# Designing a nanobody against an S24 family peptidase

The target is an S24 family peptidase from an unclassified Paenibacillus.

Target sequence: MPCNSPFLKILYQIISSWRRNMGKFSYRATDNSMSGDRIYIGDVLIIEETQSYLPNEICAIANQSDISMLEFRRVEETETGHRLKASNIEIKEEIREHVIIVGRVVMAYRTP

Starting nanobody, numbered sequentially: EVQLVESGGGLVQAGGSLRLSCVASGIIGPPIFMAWYRQPPGNERDWVATIFRDSTNYADSVKGRFTVSRDNAKNTLYLQMNSLEPEDTATYYCWDKFLQIWGQGTLVTVSS

In silico complex, binder last:
């Protein structure tokens, strides 16, 4: 892709924002994508910052349009991209060419 | 329980300085995406400053006078306010984007 494409600039901004390792951080889930793992809207997720992951782990994925929003999926590499799997049965798996993995979920707890 | 508690507000003469603190409790890991807002009497809540990891941004009205910093060991966000003007009179709130919570606010009054 060209060095000056708008997509590459956005991707670079997201990557630069997440490259700094800060250890673990907390994030409140905004959807039910991982409800098969008993993770629901409002639960607090503890995320370990890393780009290293296993297929059975739940990854935190940065949104290209809003780096403050995270998606949560299990991720498998494919020849042309990444297979993203939610544990919510109503959410179909998808293949995405570019994915920004910022960490993995290491704990979740509910605050009601 | 996750909470944000602001402190450090008070009465100060124009030209003076004040440092506000926002302590986050009940979280694991440092807060990543935080902001200061202010609500002048009888007005809407206005954005003041944001910190995302180590990147900071400021409203034009406070640039050069206000500085955001944080102490990750204490889970505390700071707002250093210098060269205060009567127009800076407001209740100041901290906000955590990832946890989607507000503090209760601390009142700053700047007198002539």
């Amino acid at each position: 892709m060209p060095c000056n494409s708008p997509f590459l600039k956005i991707l670079y901004q997201i990557i630069s924002s997440w490259r700094r390792n800060m250890g673990k951080f907390s994030y409140r889930a905004t959807d039910n994508s991982m409800s098969g793992d008993r993770i629901y809207i409002g639960d607090v997720l503890i995320i370990e910052e890393t780009q290293s992951y296993l297929p059975n782990e739940i990854c935190a994925i940065a949104n290209q349009s809003d780096i403050s929003m995270l998606e949560f999926r299990r991720v498998e590499e494919t020849e042309t991209g990444h297979r993203l799997k939610a544990s919510n049965i109503e959410i179909k798996e998808e293949i995405r060419e570019h994915v920004i993995i910022v960490g993995r979920v290491v704990m979740a707890y509910r605050t009601p | 329980e996750v909470q944000l508690v602001e402190s450090g507000g008070g009465l100060v003469q124009a030209g003076g300085s004040l440092r506000l603190s926002c302590v986050a409790s009940g979280i694991i890991g440092p807060p990543i995406f935080m902001a200061w807002y202010r609500q002048p009497p009888g007005n809407e809540r206005d954005w003041v400053a944001t910190i995302f990891r180590d990147s900071t941004n400021y409203a034009d009205s406070v640039k050069g006078r206000f500085t955001v910093s944080r102490d990750n060991a204490k889970n505390t966000l700071y707002l250093q306010m210098n060269s205060l003007e009567p127009e800076d009179t407001a209740t100041y709130y901290c906000w955590d984007k990832f946890l989607q919570i507000w503090g209760q606010g601390t009142l700053v009054t700047v007198s002539s």

Every structure and effect on binding here is a computational prediction, not a measurement.

## Design 1

Q: After the binder mutations G to I at position 29 and R to W at position 53, how well does it bind?

A: Probably less well than its parent, the best design so far, and no reliable pose emerges. In the parent, R53 in CDR2 forms a salt bridge with target E49, which tryptophan cannot do. That may matter, but position 29 in CDR1 changes too.

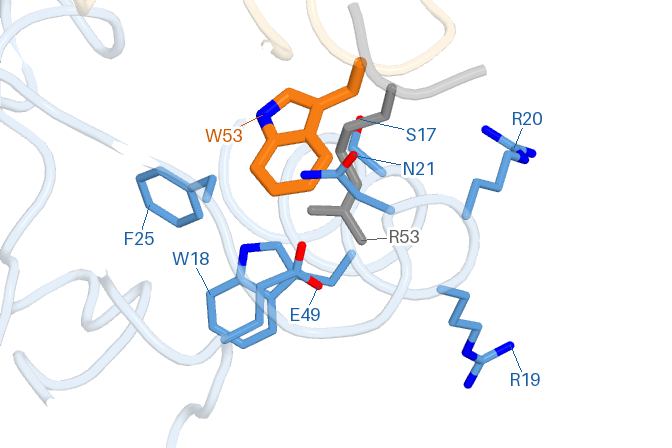
R to W at position 53 near target S17, W18, R20 and E49, with the old side chain gray, the new one orange and target residues blue. Here and below, any dashes link polar atoms that lie close in one sampled model; only those that persist from model to model count as bonds in the text.

## Design 2

Q: Does I to H at position 28 make a weaker binder?

A: Not weaker, just equivalent in the prediction. Both CDR1 residues lie against target I46 and hydrogen-bond to target S26 through their backbone, which may explain the tolerance. The parent stays.

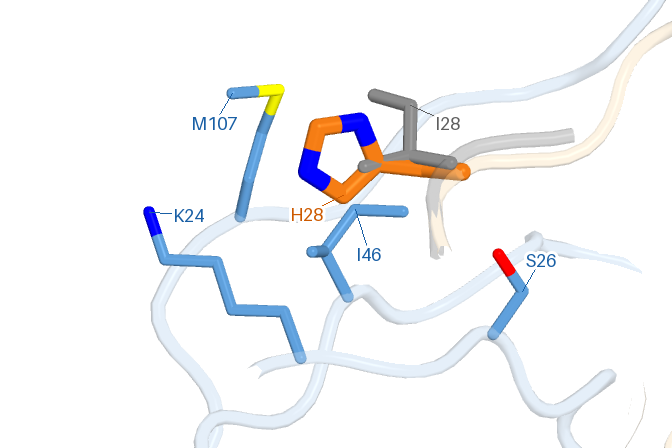
I to H at position 28, with target K24, S26 and I46.

## Design 3

Q: Is binding preserved with G to Y at position 29 and S to I at position 55?

A: Preserved and improved, by prediction. Glycine only grazes target K24, whereas Y29 rests against K24 and I46. In CDR2, I55 reaches target Q13, where serine has no steady contact. Either added surface could help, and both mutations enter the new parent.

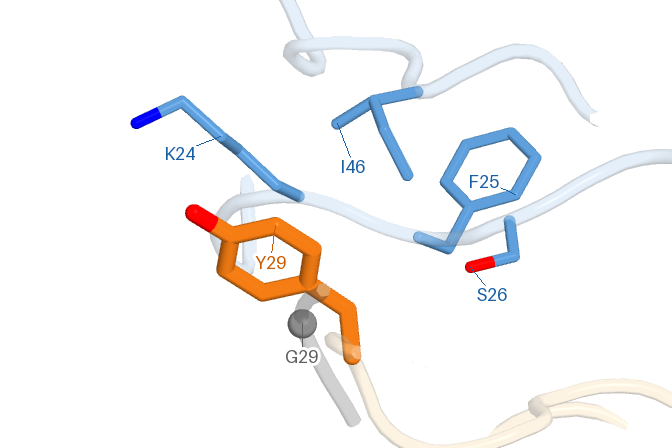
G to Y at position 29, with target K24, F25, S26 and I46.

## Design 4

Q: Is the variant with Y to M at position 29 a stronger binder than the parent?

A: No, it is predicted to be equivalent. Methionine keeps target K24 and trades I46 for F25 and S26, so an aromatic ring seems unnecessary here. Y29 stays.

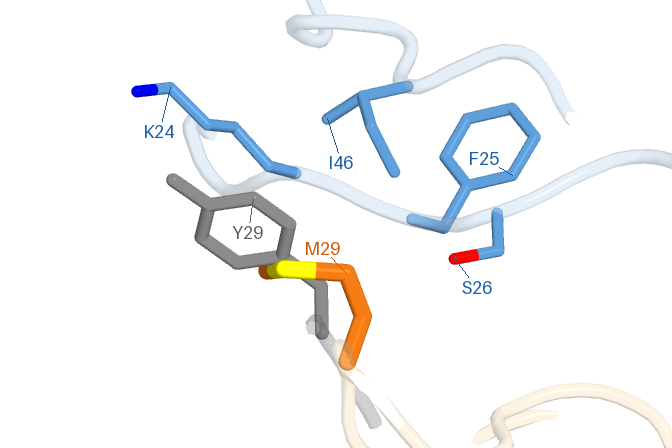
Y to M at position 29, with target K24, F25, S26 and I46.

## Design 5

Q: After L to A at position 99, how well does the nanobody bind?

A: Probably far less well, and its placement becomes uncertain. L99 in CDR3 lies against target S26 and Y27, with its backbone hydrogen-bonded to target R28. Alanine likely offers too little surface to secure the loop on this strand.

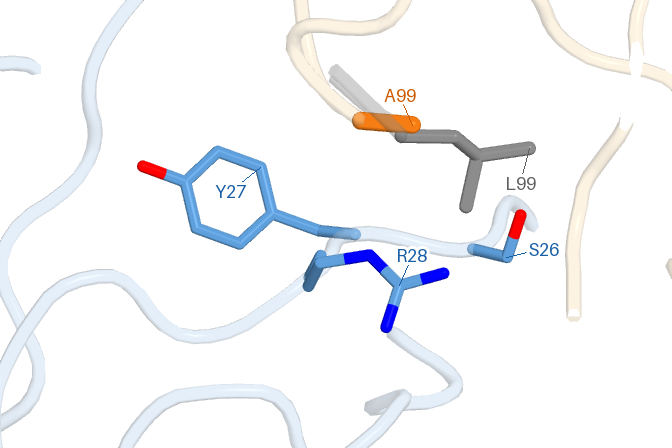
L to A at position 99, with target S26, Y27 and R28.

## Design 6

Q: Might Q to R at position 100 weaken binding?

A: No, predicted binding is in fact stronger. Glutamine only brushes target R28 and T30. The longer arginine lies along T30 and hydrogen-bonds to the backbone of target S68, plausibly anchoring CDR3. R100 joins the parent.

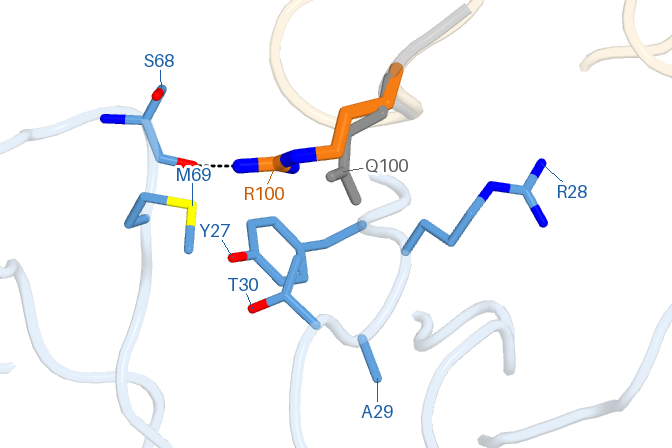
Q to R at position 100, with target R28, T30 and S68.

## Design 7

Q: Is binding preserved with L to D at position 99?

A: No, it is predicted to fall sharply. Aspartate keeps the backbone hydrogen bond to target R28 and adds one to S26, but loses the contact with Y27. The new bond probably cannot repay lost hydrophobic packing and the cost of partly burying a charge.

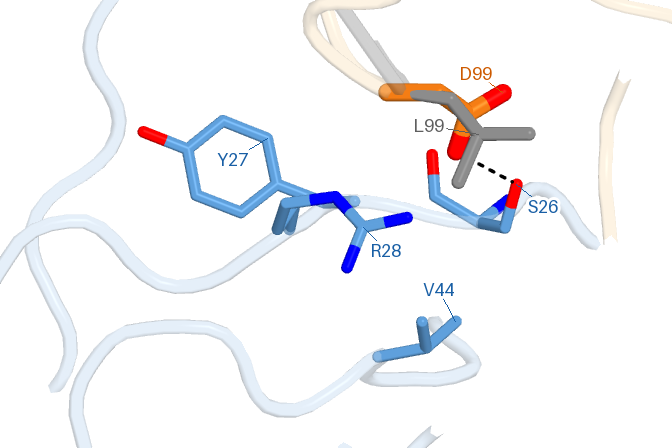
L to D at position 99, with target S26, Y27, R28 and V44.

## Design 8

Q: Do F to I at position 52 and K to S at position 97 give a stronger binder than the parent?

A: No, an equivalent one in the model. F52 in CDR2 touches target I14 and W18, while isoleucine merely grazes target I67. S97 in CDR3 loses most of lysine's contact with target S68. The thinner contacts do not explain the tie, and the parent stays.

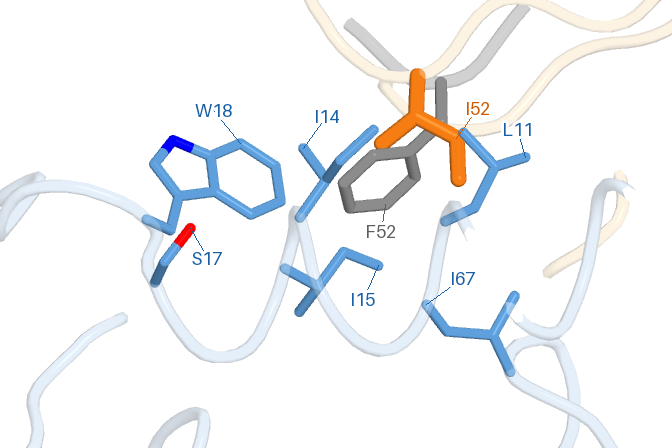
F to I at position 52, with target I14, W18 and I67.

## Design 9

Q: After K to L at position 97, how well does the nanobody bind?

A: Probably better than before. Leucine keeps target S68 and adds target F7, which binder F33 now touches too. A nonpolar side chain likely suits this aromatic neighbor better than charged lysine. L97 is carried forward.

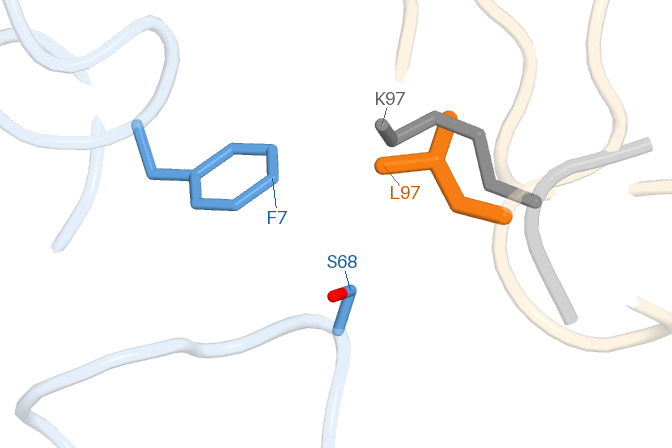
K to L at position 97, with target F7 and S68.

## Design 10

Q: Does I to G at position 32 make a weaker binder?

A: Yes, a much weaker one is predicted. I32 in CDR1 sits against target F25, which glycine scarcely reaches, and binder D60 loses its salt bridge with target K9. Glycine probably leaves a gap and may loosen the loop.

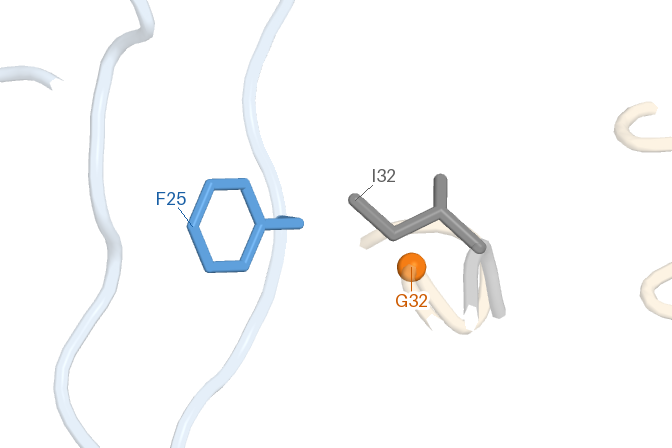
I to G at position 32, with target F25.

## Design 11

Q: Is binding preserved with R to K at position 53 and L to R at position 99?

A: No, it is predicted to drop. K53 retains the salt bridge with target E49 but not the hydrogen bond to target N21. R99 hydrogen-bonds to target S26 but loses leucine's packing against S26 and Y27. This echoes aspartate at 99, though either mutation could be responsible.

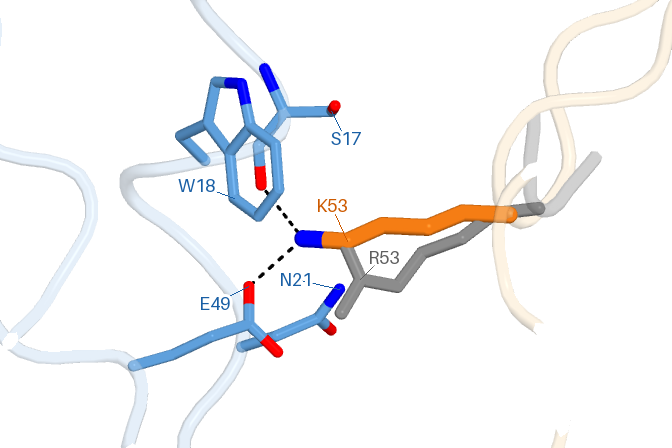
R to K at position 53, with target S17, W18, N21 and E49.

## Design 12

Q: Is the variant with F to V at position 33 and L to I at position 99 a stronger binder than the parent?

A: No, it is predicted to be far weaker, and the pose shifts. F33 in CDR1 spans target F7, I14, I67 and S68, while valine keeps only I14. I99 retains leucine's contacts, so the missing ring is the likelier cause, although it is not tested alone.

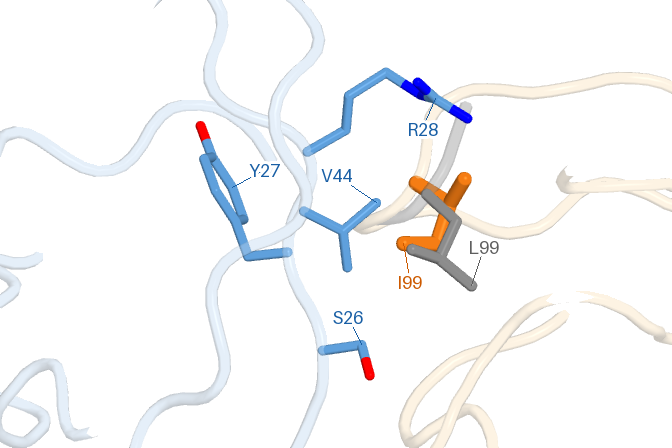
L to I at position 99, with target S26, Y27, R28 and V44.

## Design 13

Q: After Y to Q at position 29 and I to Y at position 101, how well does the nanobody bind?

A: Probably far less well, with no dependable pose. Polar glutamine replaces the ring that meets target K24 and I46, and tyrosine adds bulk where CDR3 just skims target R28. The contacts cannot tell us which matters.

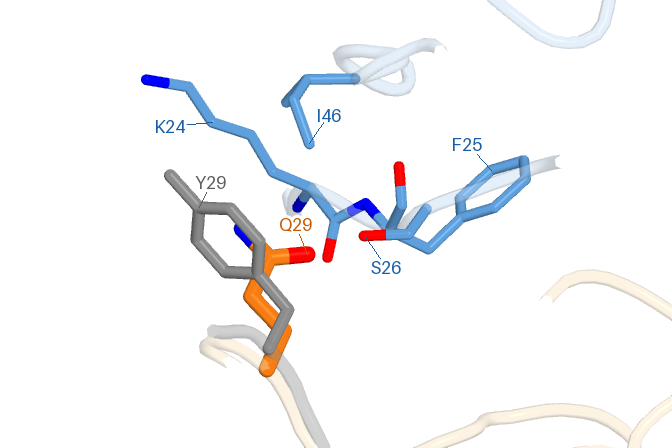
Y to Q at position 29, laid onto the parent's pose, with target K24, F25, S26 and I46.

## Design 14

Q: Might F to Y at position 52 and I to S at position 55 weaken binding?

A: Yes, the prediction is a weaker binder. Y52 keeps target I14 but swaps W18 for I10. S55 keeps target Q13 but gives up I10 and I14. Poorer coverage of this largely nonpolar helical face is a plausible cause, with each mutation's share unknown.

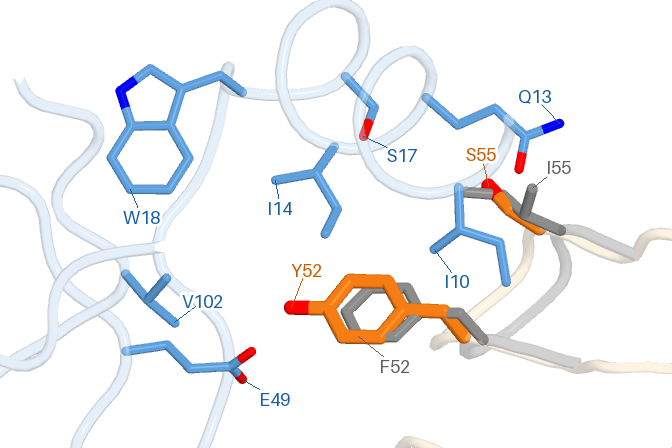
F to Y at position 52 and I to S at position 55, with target I10, Q13, I14 and W18.

## Design 15

Q: Is binding preserved with Y to W at position 29 and N to K at position 57?

A: No, a large loss is predicted. W29 finds no steady contact to replace those with target K24 and I46. K57 in CDR2 loses asparagine's hydrogen bond to the backbone of target P6 and brings positive charge near target K9, whose salt bridge with binder D60 disappears. Either mutation could hurt.

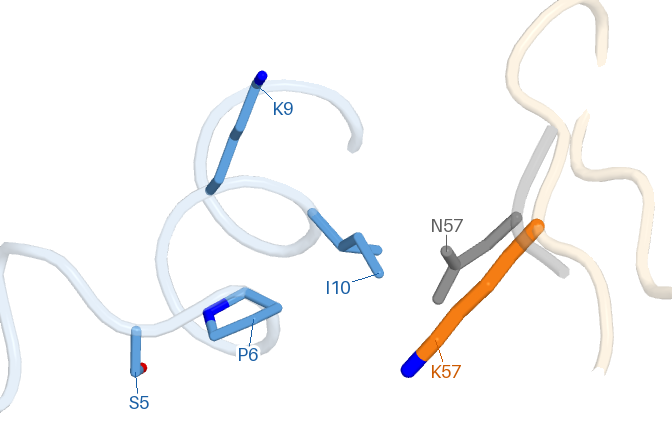
N to K at position 57, with target P6, K9 and I10.

## Design 16

Q: Do Y to E at position 29 and R to N at position 53 give a stronger binder than the parent?

A: No, the model gives a far weaker one and cannot place it reliably. Glutamate puts charge where tyrosine meets target I46, and neutral asparagine cannot form the salt bridge with target E49. Both may contribute.

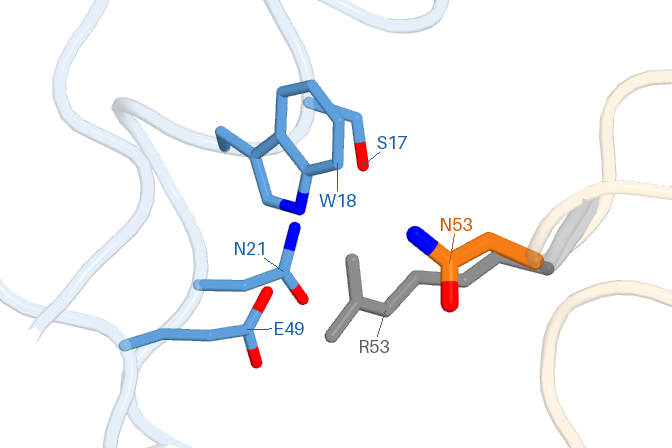
R to N at position 53, laid onto the parent's pose, with target S17, W18, N21 and E49.

## Design 17

Q: After Y to T at position 29 and I to L at position 32, how well does the nanobody bind?

A: Probably better than before. T29 keeps target K24 and I46, adds F25, and hydrogen-bonds to the side chain and backbone of S26. L32 keeps isoleucine's contact with target F25. Threonine's mix of packing and hydrogen bonding may explain the gain, but the mutations are not separated. Both enter the parent.

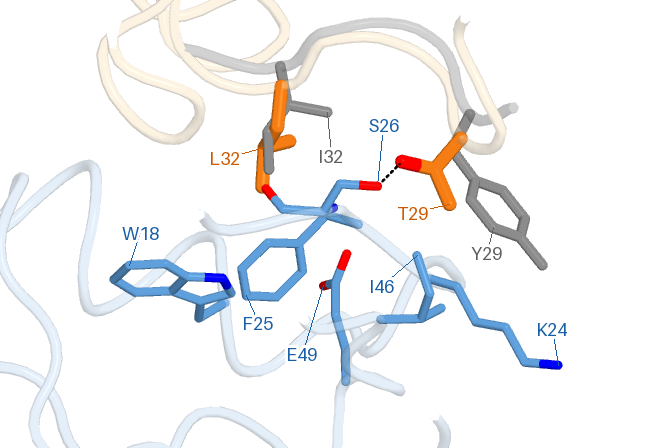
Y to T at position 29 and I to L at position 32, with target K24, F25, S26 and I46.

## Design 18

Q: Does N to V at position 57 make a weaker binder?

A: Not weaker, just equivalent in the prediction. Valine gives up the hydrogen bond to the backbone of target P6, keeps I10 and gains F7, perhaps an even trade. N57 stays.

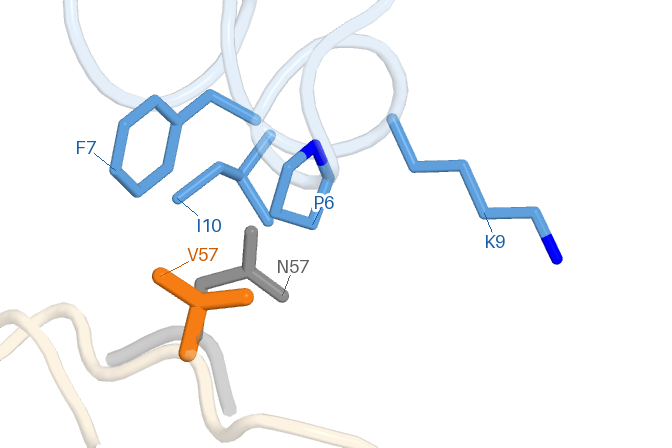
N to V at position 57, with target P6, F7, K9 and I10.

## What this target wants

Design 17 is the best overall, carrying the mutations to T29, L32, I55, L97 and R100. It has a confidently modelled interface and is predicted to bind far better than the starting nanobody.

Final sequence: EVQLVESGGGLVQAGGSLRLSCVASGIITPPLFMAWYRQPPGNERDWVATIFRDITNYADSVKGRFTVSRDNAKNTLYLQMNSLEPEDTATYYCWDLFLRIWGQGTLVTVSS

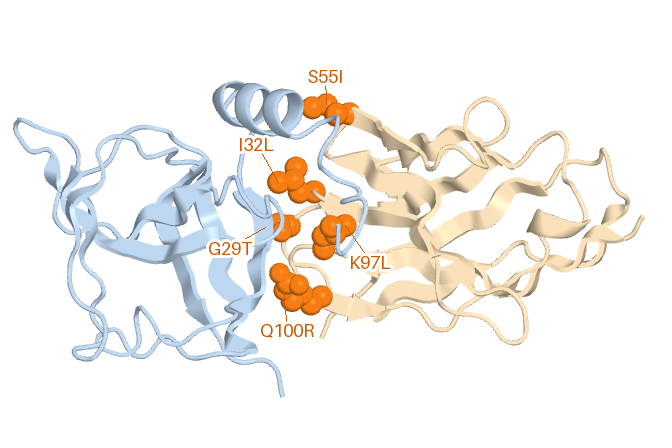
The final complex, with the target pale blue, the binder pale orange and side chains that differ from the start as orange spheres.

The predictions favor a largely hydrophobic interface secured by polar anchors. Along the target strand from K24 to R28, they favor leucine at binder position 99 and leucine or isoleucine at 32. Threonine at 29, tested only with L32, packs and hydrogen-bonds there. Binder F98, never varied, also sits on this strand.

Around target F7 and the helical face nearby, they favor nonpolar L97 and, on evidence from paired mutations, F33 and I55. The favored anchors are R100, reaching the backbone of target S68, and, less certainly, R53 beside target E49. Positions 28 and 57 tolerate histidine and valine, respectively.

The predictions argue most clearly against alanine or aspartate at 99 and glycine at 32. Shrinking F33, replacing R53 or putting lysine near target K9 also looks risky, though each is seen only alongside another mutation.